An arginine projects from a helix of this Pseudomonas integrase, and the starting antibody Fv surrounds it with phenylalanines, a proline and an aspartate. All structures and binding effects described here come from computation, and none has been measured in a laboratory.

The target sequence is: MALVGRRDGRNFDYGRQLSYAGPQALKDMFGGGHYGTVRAHCDRWLVFVKWCRSEEGPGVNDTRKIERQVLTNYVAHLRCLVERGGLAISTAQNRLSSVNRTIAVLPQPQLLADL

The starting Fv is: VH: QVQLVQSGAEVKKPGSSVKVSCKASGYSVTSHFMNWVRQAPGQGLEWMGEIFFGNGDTYYNEKFKAKATITADKSTSTAYMELSSLRSEDTAVYYCARDLIDNPGALDYWGQGTTVTVSS VL: DIQMTQSPSSLSASVGDRVTITCRASQDIFFSLNWYQQKPGKAPKLLIYYTDRLQSGVPSRFSGSGSGTDFTFTISSLQPEDIATYFCQQDAKSPYTFGGGTKVEIK

Computed backbone of the complex, before any changes:
Amino acid sequence: MALVGRRDGRNFDYGRQLSYAGPQALKDMFGGGHYGTVRAHCDRWLVFVKWCRSEEGPGVNDTRKIERQVLTNYVAHLRCLVERGGLAISTAQNRLSSVNRTIAVLPQPQLLADL
Amino acid sequence: QVQLVQSGAEVKKPGSSVKVSCKASGYSVTSHFMNWVRQAPGQGLEWMGEIFFGNGDTYYNEKFKAKATITADKSTSTAYMELSSLRSEDTAVYYCARDLIDNPGALDYWGQGTTVTVSS
Amino acid sequence: DIQMTQSPSSLSASVGDRVTITCRASQDIFFSLNWYQQKPGKAPKLLIYYTDRLQSGVPSRFSGSGSGTDFTFTISSLQPEDIATYFCQQDAKSPYTFGGGTKVEIK
């Protein structure tokens, strides 16, 4: 599976908007149906999108701007919430798992430096 | 409180253009899309497009892509929609509406609407 | 584009009645379905988003359910102030699209 959506006929045409692209990619990854599982992943993805758009986040709403640092900062954000008692560790783990699954099928800027 | 205030009603001749404004207040505009939705007399609602204030990214309903130009000025918290080459079928109420931040695409606050009348 | 077919187009009911409106999508929209209320001369008001999530400040007599292509909006006990036109709207795929509306009246 490609880590970045490709335009050569794979799961690549979800658009640039995070809140739209993530749910589309998740639905395709499960091949239709599986609504309870897909809904749970979408819900957690949208929590991440809310953080991305917030003033405390990176101010990002474009799939192509999700760089490694954005994900690293999200992990730190979740860790901070857990340490302060505002979030259960299991919830933080589920949120990160859902974000990772969604990122795996979205266009990503991992080719920024084709070194 | 969240408030979206639109510019006043317009009466236009066919072939002219109009620019509708939508000034937002009571929230941080840079984290939200502003959407434009039209409603022709006695008819339903049509989504025309949206713009993200944070970076100006703009998405259009293809049906309106040649008709409408959506812009935003985050320094004044104001979104704009310009309609070109007006025809009588462009007569409608035009709404701006912001998205719900944790469910973009759901429109939680709406402007009062701007009536554009194109005389035939 | 995803077509949203709403039924009925209008209905008449008594105060206290249970009112049900259906919305069908031409493609699988998962849970990406919202409901709006519009009173004459006013902008639409969001009632329910993501199928069944009640917007802040909306009375609990309003509810939504469904998934995939078939969705239902319910008013458990119709009130006089609920006279309005109700619209469903999908946000699964651009362009976002609305149902044709259901006009609800009191007998």
């Amino acid at each position: 599976m490609a880590l970045v959506g490709r335009r050569d006929g794979r799961n690549f045409d979800y658009g640039r908007q995070l809140s739209y692209a993530g749910p589309q990619a998740l639905k395709d990854m499960f091949g239709g149906g599986h609504y309870g599982t897909v809904r749970a992943h979408c819900d957690r993805w949208l929590v991440f999108v809310k953080w991305c758009r917030s003033e405390e986040g990176p101010g990002v709403n474009d799939t192509r701007k999700i760089e490694r640092q954005v994900l690293t900062n999200y992990v730190a954000h979740l860790r901070c919430l857990v340490e302060r008692g505002g979030l259960a560790i299991s919830t933080a783990q589920n949120r990160l798992s859902s974000v990772n699954r969604t990122i795996a099928v979205l266009p990503q800027p991992q080719l920024l430096a084709d070194l | 409180q969240v408030q979206l205030v639109q510019s006043g009603a317009e009466v236009k001749k066919p072939g002219s253009s109009v620019k509708v404004s939508c000034k937002a207040s009571g929230y941080s505009v840079t984290s939200h899309f502003m959407n434009w939705v039209r409603q022709a007399p006695g008819q339903g609602l049509e989504w025309m497009g949206e713009i993200f204030f944070g970076n100006g990214d703009t998405y259009y309903n293809e049906k309106f892509k040649a008709k409408a130009t959506i812009t935003a000025d985050k320094s004044t918290s104001t979104a704009y929609m310009e309609l070109s080459s007006l025809r009588s079928e462009d007569t409608a109420v035009y709404y701006c509406a912001r998205d719900l931040i944790d469910n973009p695409g759901a429109l939680d606050y709406w402007g009062q609407g701007t009536t554009v009348t194109v005389s035939s | 584009d995803i077509q949203m077919t709403q039924s009925p187009s209008s209905l008449s009911a008594s105060v206290g009645d249970r009112v049900t409106i259906t919305c069908r999508a031409s493609q699988d929209i998962f849970f990406s379905l919202n409901w709006y209320q519009q009173k004459p001369g006013k902008a639409p008001k969001l009632l329910i988003y993501y199928t069944d999530r009640l917007q802040s400040g909306v009375p609990s007599r309003f509810s939504g359910s469904g998934s995939g292509t078939d969705f239902t909006f319910t008013i458990s006990s119709l009130q006089p102030e609920d006279i309005a036109t109700y619209f469903c709207q999908q946000d699964a795929k651009s362009p976002y699209t609305f149902g044709g509306g259901t006009k609800v009246e009191i007998k």

Numbering runs sequentially along each chain. That arginine is target Arg53, held by the heavy chain, while the light chain lies against target Tyr35 and Arg39. Each round modifies the parent, the best design so far.

What happens with heavy-chain F33S and L100D together? The variant is predicted to bind far better and becomes the parent. Heavy-chain Phe33 lies against target Gln17, Arg53 and Asn61, whereas serine only grazes the latter two; position 100 has no stable contact either way. Heavy-chain Phe52 now also reaches target Gly59 and Val60. Removing a ring may relieve crowding, though neither substitution is tested alone.

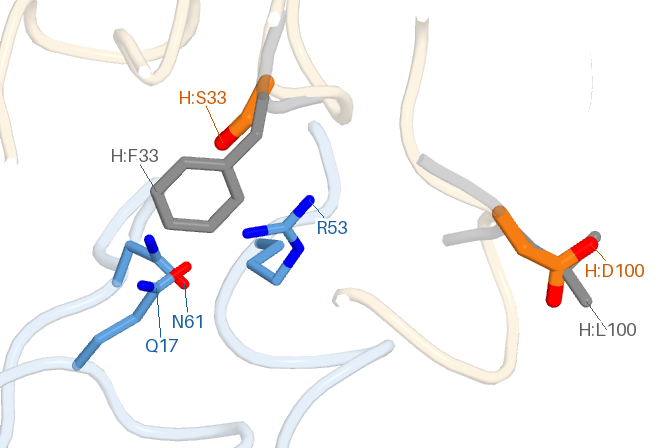
Heavy-chain F33S and L100D near target Gln17, Arg53 and Asn61, with old side chains gray, new ones orange and target residues blue. Only one of the repeated predictions is pictured each time, with dashes for its possible hydrogen bonds; the description keeps to bonds found in a majority of the models.

How do heavy-chain S31K and D57E fare? Predicted binding is far worse. In the parent, heavy-chain Ser31 hydrogen-bonds to the backbone of target Arg53, and heavy-chain Asp57 pairs with target Lys65 while sitting near target Asp62. Longer side chains might disturb either arrangement, but the variant cannot be placed reliably enough to tell.

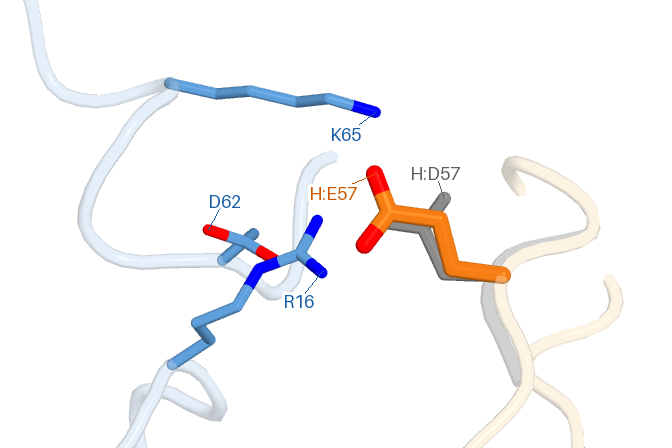
Heavy-chain D57E, laid onto the parent's pose, with target Arg16, Asp62 and Lys65.

What does heavy-chain G54Y do? This design is predicted to bind far worse. The parent's glycine just brushes target Gly59, and the tyrosine version has no dependable pose. A large ring may fit poorly against this target loop.

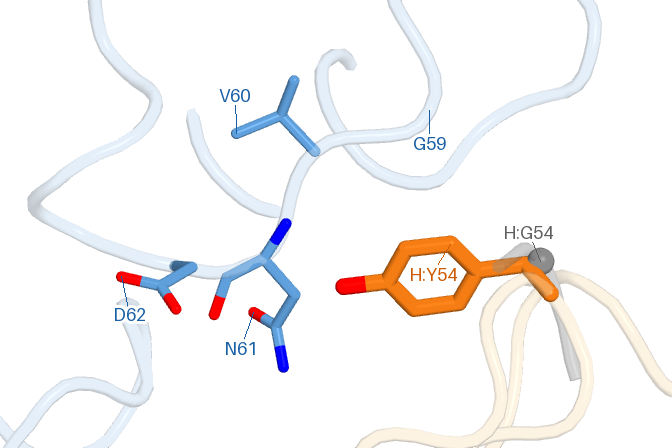
Heavy-chain G54Y beside target Gly59, Val60, Asn61 and Asp62.

And heavy-chain D57G? The prediction is far worse binding, with the pose uncertain. Glycine removes both the like charge near target Asp62 and the salt bridge to target Lys65. The bridge may be worth more than the repulsion costs, or glycine may loosen the antibody loop.

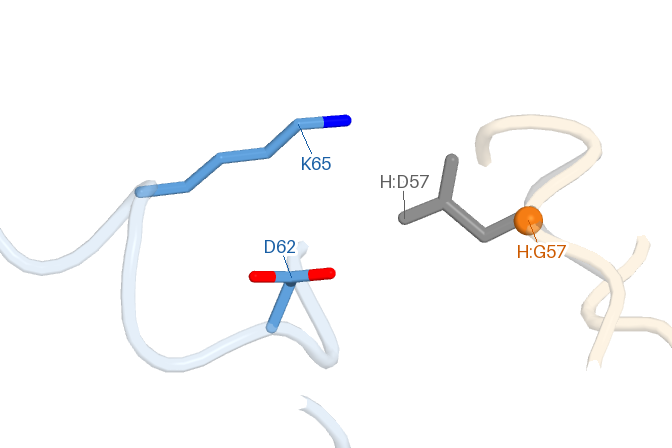
Heavy-chain D57G, laid onto the parent's pose, with target Asp62 and Lys65.

What comes of heavy-chain S33D with F52L? The pair is predicted to bind far worse, and its placement is unreliable. The parent's Phe52 covers target Arg53 and the loop from Gly59 to Asn61, with heavy-chain Ser33 alongside. Losing the flat ring or burying a charge next to it could each be responsible.

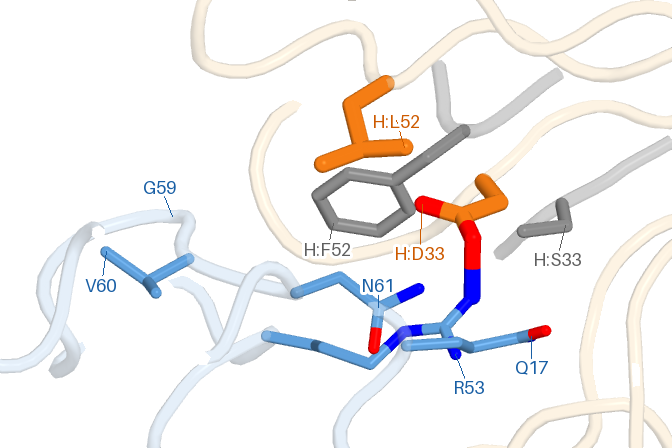
Heavy-chain F52L and S33D near target Gln17, Arg53 and Gly59 to Asn61.

Where do heavy-chain N55D and light-chain K93R lead? Predicted binding is about the same, so the parent stays. The new aspartate turns a faint contact with target Lys65 into a salt bridge, and the arginine trades a light touch on target Tyr20 for a hydrogen bond to target Gln24. Such polar contacts may only repay the cost of displacing water.

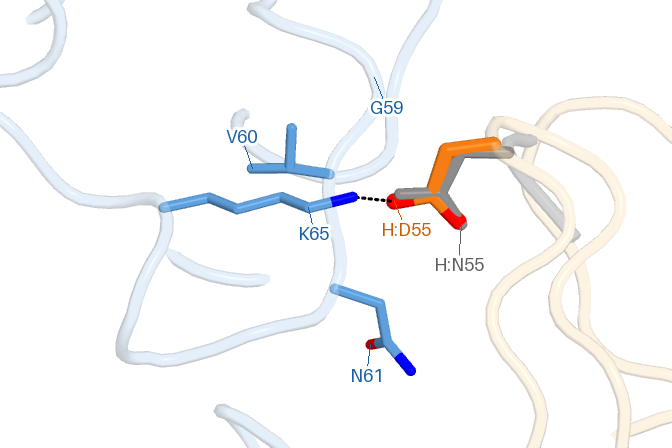
Heavy-chain N55D with target Gly59, Val60, Asn61 and Lys65.

What about heavy-chain F52E and Y59N? The variant is predicted to bind far worse. It adopts a different pose: the glutamate pairs with target Arg7, far along the sequence from the ring's partner Arg53, and the asparagine skims target Asp8 where tyrosine had met target Gln17. These two aromatic residues together seem to help hold the original site.

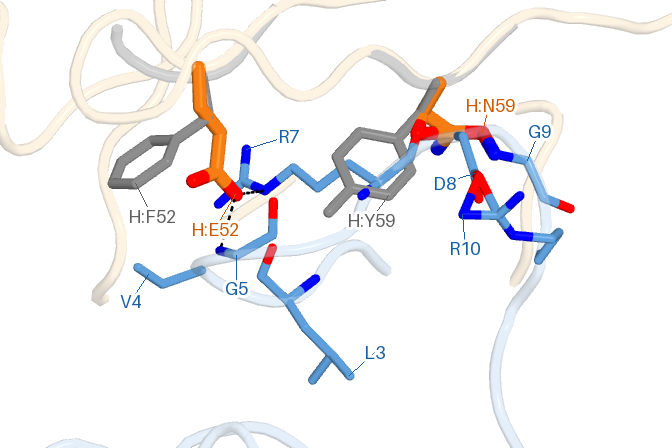
Heavy-chain F52E and Y59N, with the parent laid onto the new pose, near target Arg7 and Asp8.

How does the antibody respond to heavy-chain G54R, D100N and N103Q? It is predicted to bind better, and all three are carried forward. Where glycine hardly met the target, heavy-chain Arg54 rests on target Gly59 and hydrogen-bonds to the backbone of target Ser54 and Gly57. Position 100 still lacks a stable contact, and position 103 still only grazes target Leu46. The arginine is the visible difference, but the gain belongs to the group.

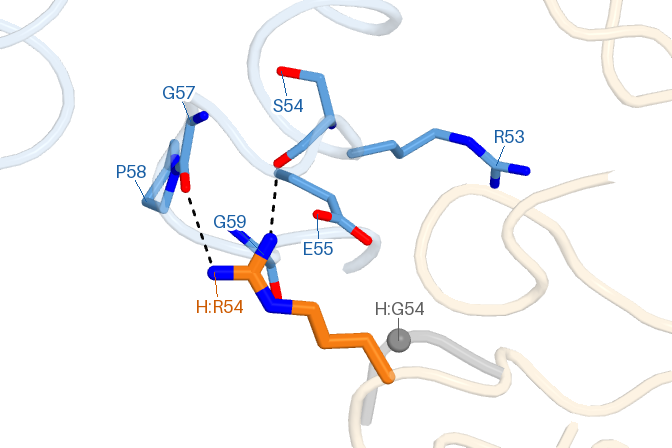
Heavy-chain G54R with target Ser54, Gly57 and Gly59.

What follows from heavy-chain S33N and Q103L? The new design is predicted to bind worse. Asparagine gains hydrogen bonds to target Gln17 and Asn61 that serine lacks, while leucine remains marginal at target Leu46. Elsewhere, light-chain Ala92 loses its backbone bond to target Gln24. The contacts do not clearly explain the decline.

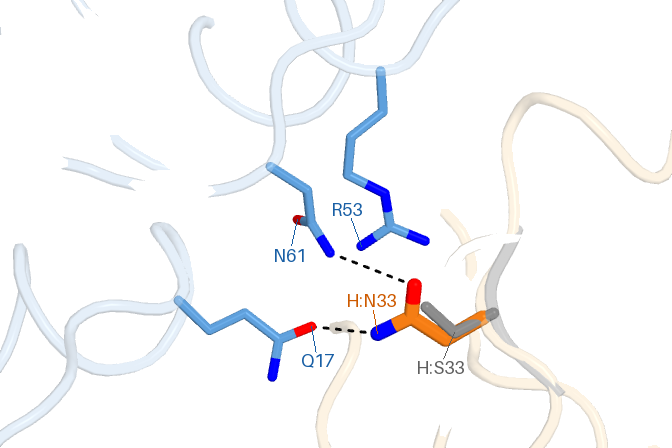
Heavy-chain S33N, with the parent laid onto the new pose, near target Gln17, Arg53 and Asn61.

What does heavy-chain F52I do by itself? Binding is predicted to be far worse. Isoleucine keeps the contact with target Asn61 but loses target Arg53. An aromatic face can lie against an arginine's flat, charged end, which a branched aliphatic group does poorly, so hydrophobicity alone appears insufficient.

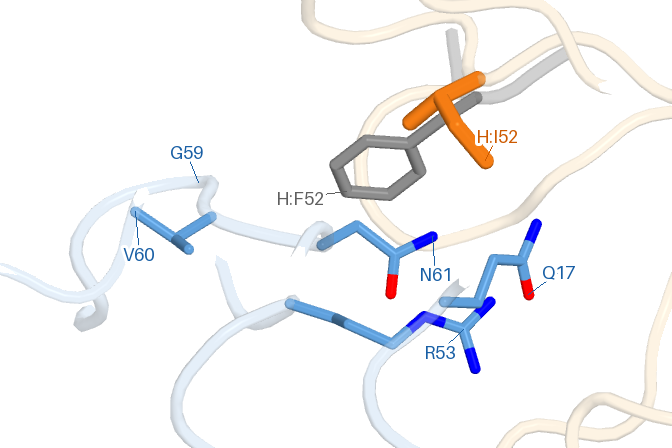
Heavy-chain F52I near target Arg53 and Asn61.

What is the effect of heavy-chain T30R and I101Q? Predicted binding is essentially unchanged, and neither is kept. Threonine's hydrogen bond to target Glu55 gives way to a glancing arginine contact, with no salt bridge despite the opposite charges. Glutamine lies against target Lys50 as isoleucine does, suggesting some latitude there.

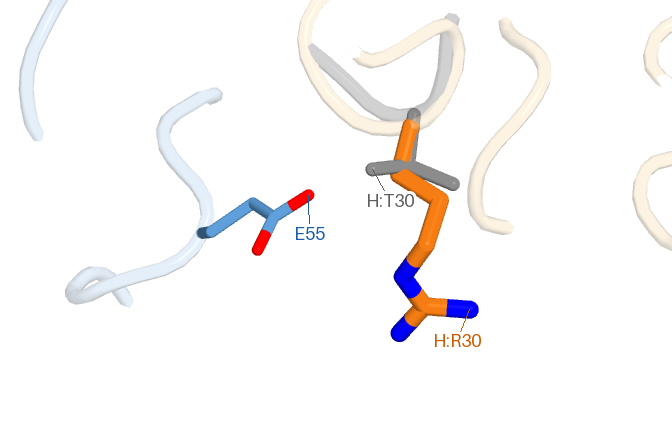
Heavy-chain T30R beside target Glu55.

How does heavy-chain R54N turn out? The model predicts that it binds far worse. Asparagine still meets target Gly59, but exchanges the backbone bonds to target Ser54 and Gly57 for a bond to target Asn61. The light-chain bond to target Gln24 also disappears. The antibody may be seated differently, though the contacts leave so large a drop unexplained.

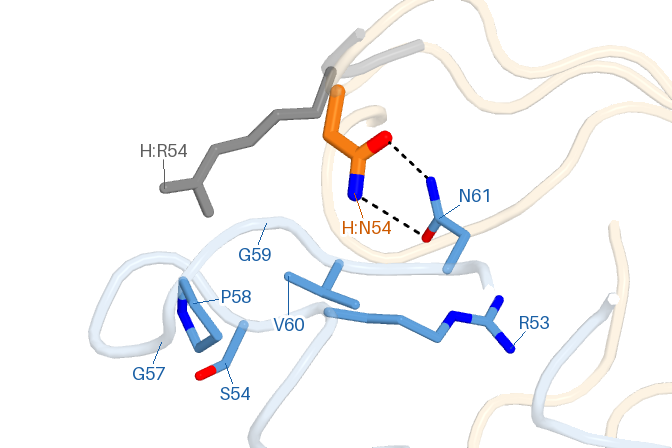
Heavy-chain R54N with target Ser54, Gly57, Gly59 and Asn61.

What happens with light-chain A92F? It is predicted to bind better and joins the parent. Alanine offers only a backbone hydrogen bond to target Gln24; phenylalanine keeps it and spreads over target Pro23, Gln24 and Lys27. The ring probably helps by covering the proline and the nonpolar stems of its neighbors.

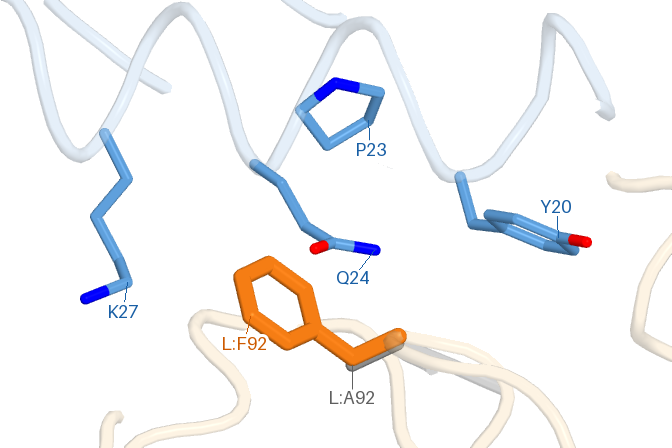
Light-chain A92F with target Tyr20, Pro23, Gln24 and Lys27.

What do heavy-chain F52H, D57K and Y59N produce? Together they are predicted to bind far worse. Histidine loses target Arg53 and scarcely reaches target Asn61, while lysine gives up the bridge to target Lys65. Asparagine leaves target Arg16, Gln17 and Asn61 for Phe12 as the pose shifts. Any of these losses could contribute.

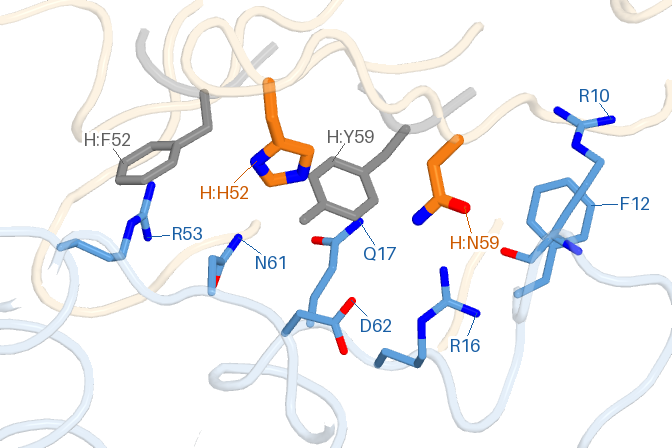
Heavy-chain Y59N and F52H near target Phe12, Arg16, Gln17, Arg53 and Asn61.

And heavy-chain T30I, F52P and Y59F? This combination is predicted to bind worse. Isoleucine and phenylalanine stay against the target but lack the hydroxyls that bond to target Glu55 and Asn61, respectively. Proline keeps target Asn61 and loses Arg53, echoing the other replacements at position 52, although its share of the decline is unknown.

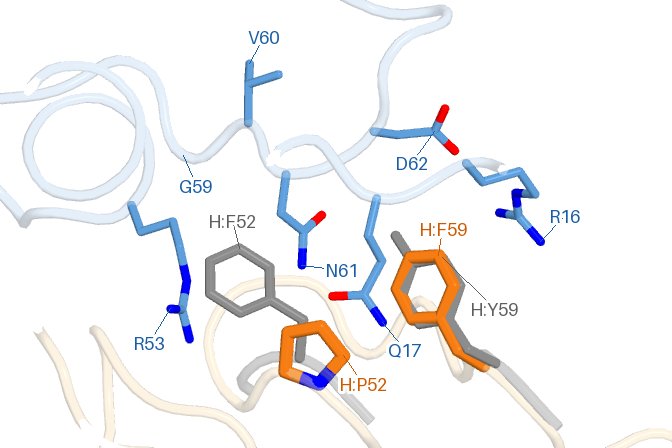
Heavy-chain Y59F and F52P near target Arg16, Gln17, Arg53 and Asn61.

Does light-chain R53K make a difference? The variant is predicted to bind about as well as the parent, which stays. Lysine loses the salt bridge to target Asp43 and remains near the like charge of target Arg39. That bridge appears to contribute little.

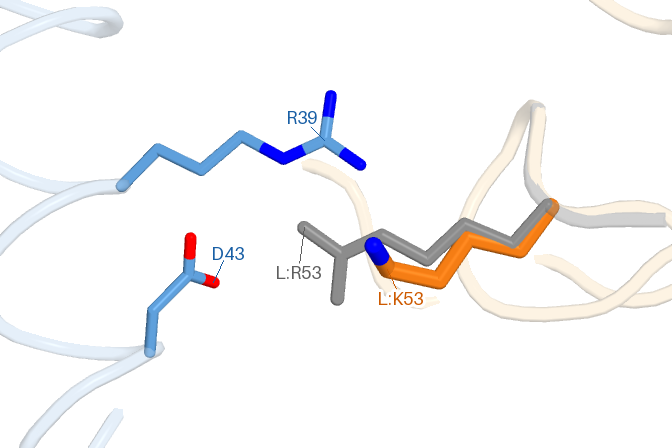
Light-chain R53K with target Arg39 and Asp43.

What does heavy-chain R54P bring? Predicted binding holds level, and the parent is retained. Proline only brushes target Arg53 and Gly59, without arginine's backbone bonds, while heavy-chain Phe52 regains target Gly59 and Val60. Those bonds are therefore dispensable in the model. Since proline is tolerated and asparagine is not, the antibody loop's shape may matter more than side-chain reach.

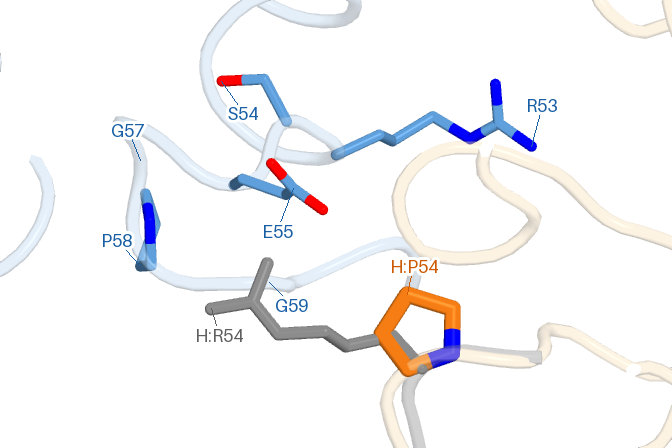
Heavy-chain R54P with target Arg53, Ser54, Gly57 and Gly59.

The best design overall carries heavy-chain F33S, G54R, L100N and N103Q with light-chain A92F. It is predicted to bind far better than the start, with a confidently modelled interface.

Its sequence is: VH: QVQLVQSGAEVKKPGSSVKVSCKASGYSVTSHSMNWVRQAPGQGLEWMGEIFFRNGDTYYNEKFKAKATITADKSTSTAYMELSSLRSEDTAVYYCARDNIDQPGALDYWGQGTTVTVSS VL: DIQMTQSPSSLSASVGDRVTITCRASQDIFFSLNWYQQKPGKAPKLLIYYTDRLQSGVPSRFSGSGSGTDFTFTISSLQPEDIATYFCQQDFKSPYTFGGGTKVEIK

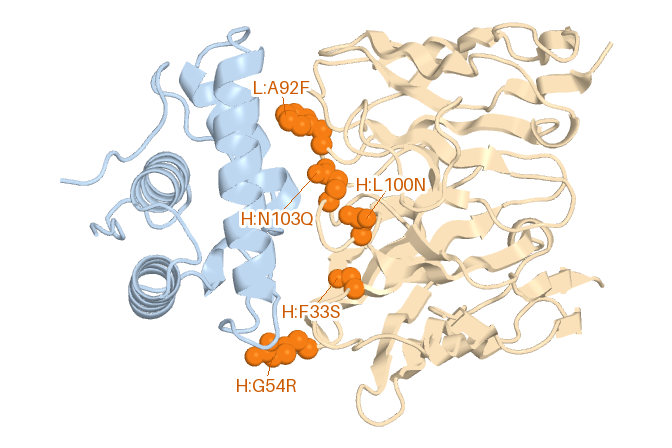
The final complex, with the target pale blue, the antibody pale orange and side chains that differ from the start as orange spheres.

So what does this target want? The predictions favor a phenylalanine at heavy-chain 52 against target Arg53 and Asn61, and an aspartate at heavy-chain 57 facing target Lys65. Serine at heavy-chain 33 and tyrosine at 59 are also favored, though they are tested only alongside other substitutions. Heavy-chain 54 accepts arginine or proline. On the light chain, a ring at 92 improves predicted binding over target Pro23, Gln24 and Lys27.

Other contacts persist untested: heavy-chain Asp99 pairs with target Arg53, light-chain Asp52 pairs with target Arg39, and light-chain Phe30 and Phe31 cover target Tyr35 and Arg39.

The predictions argue against replacing heavy-chain Phe52 or Asp57, and against tyrosine or asparagine at heavy-chain 54. They also give little reason to add hydrogen bonds or salt bridges for their own sake, since variants that gain them often fare no better.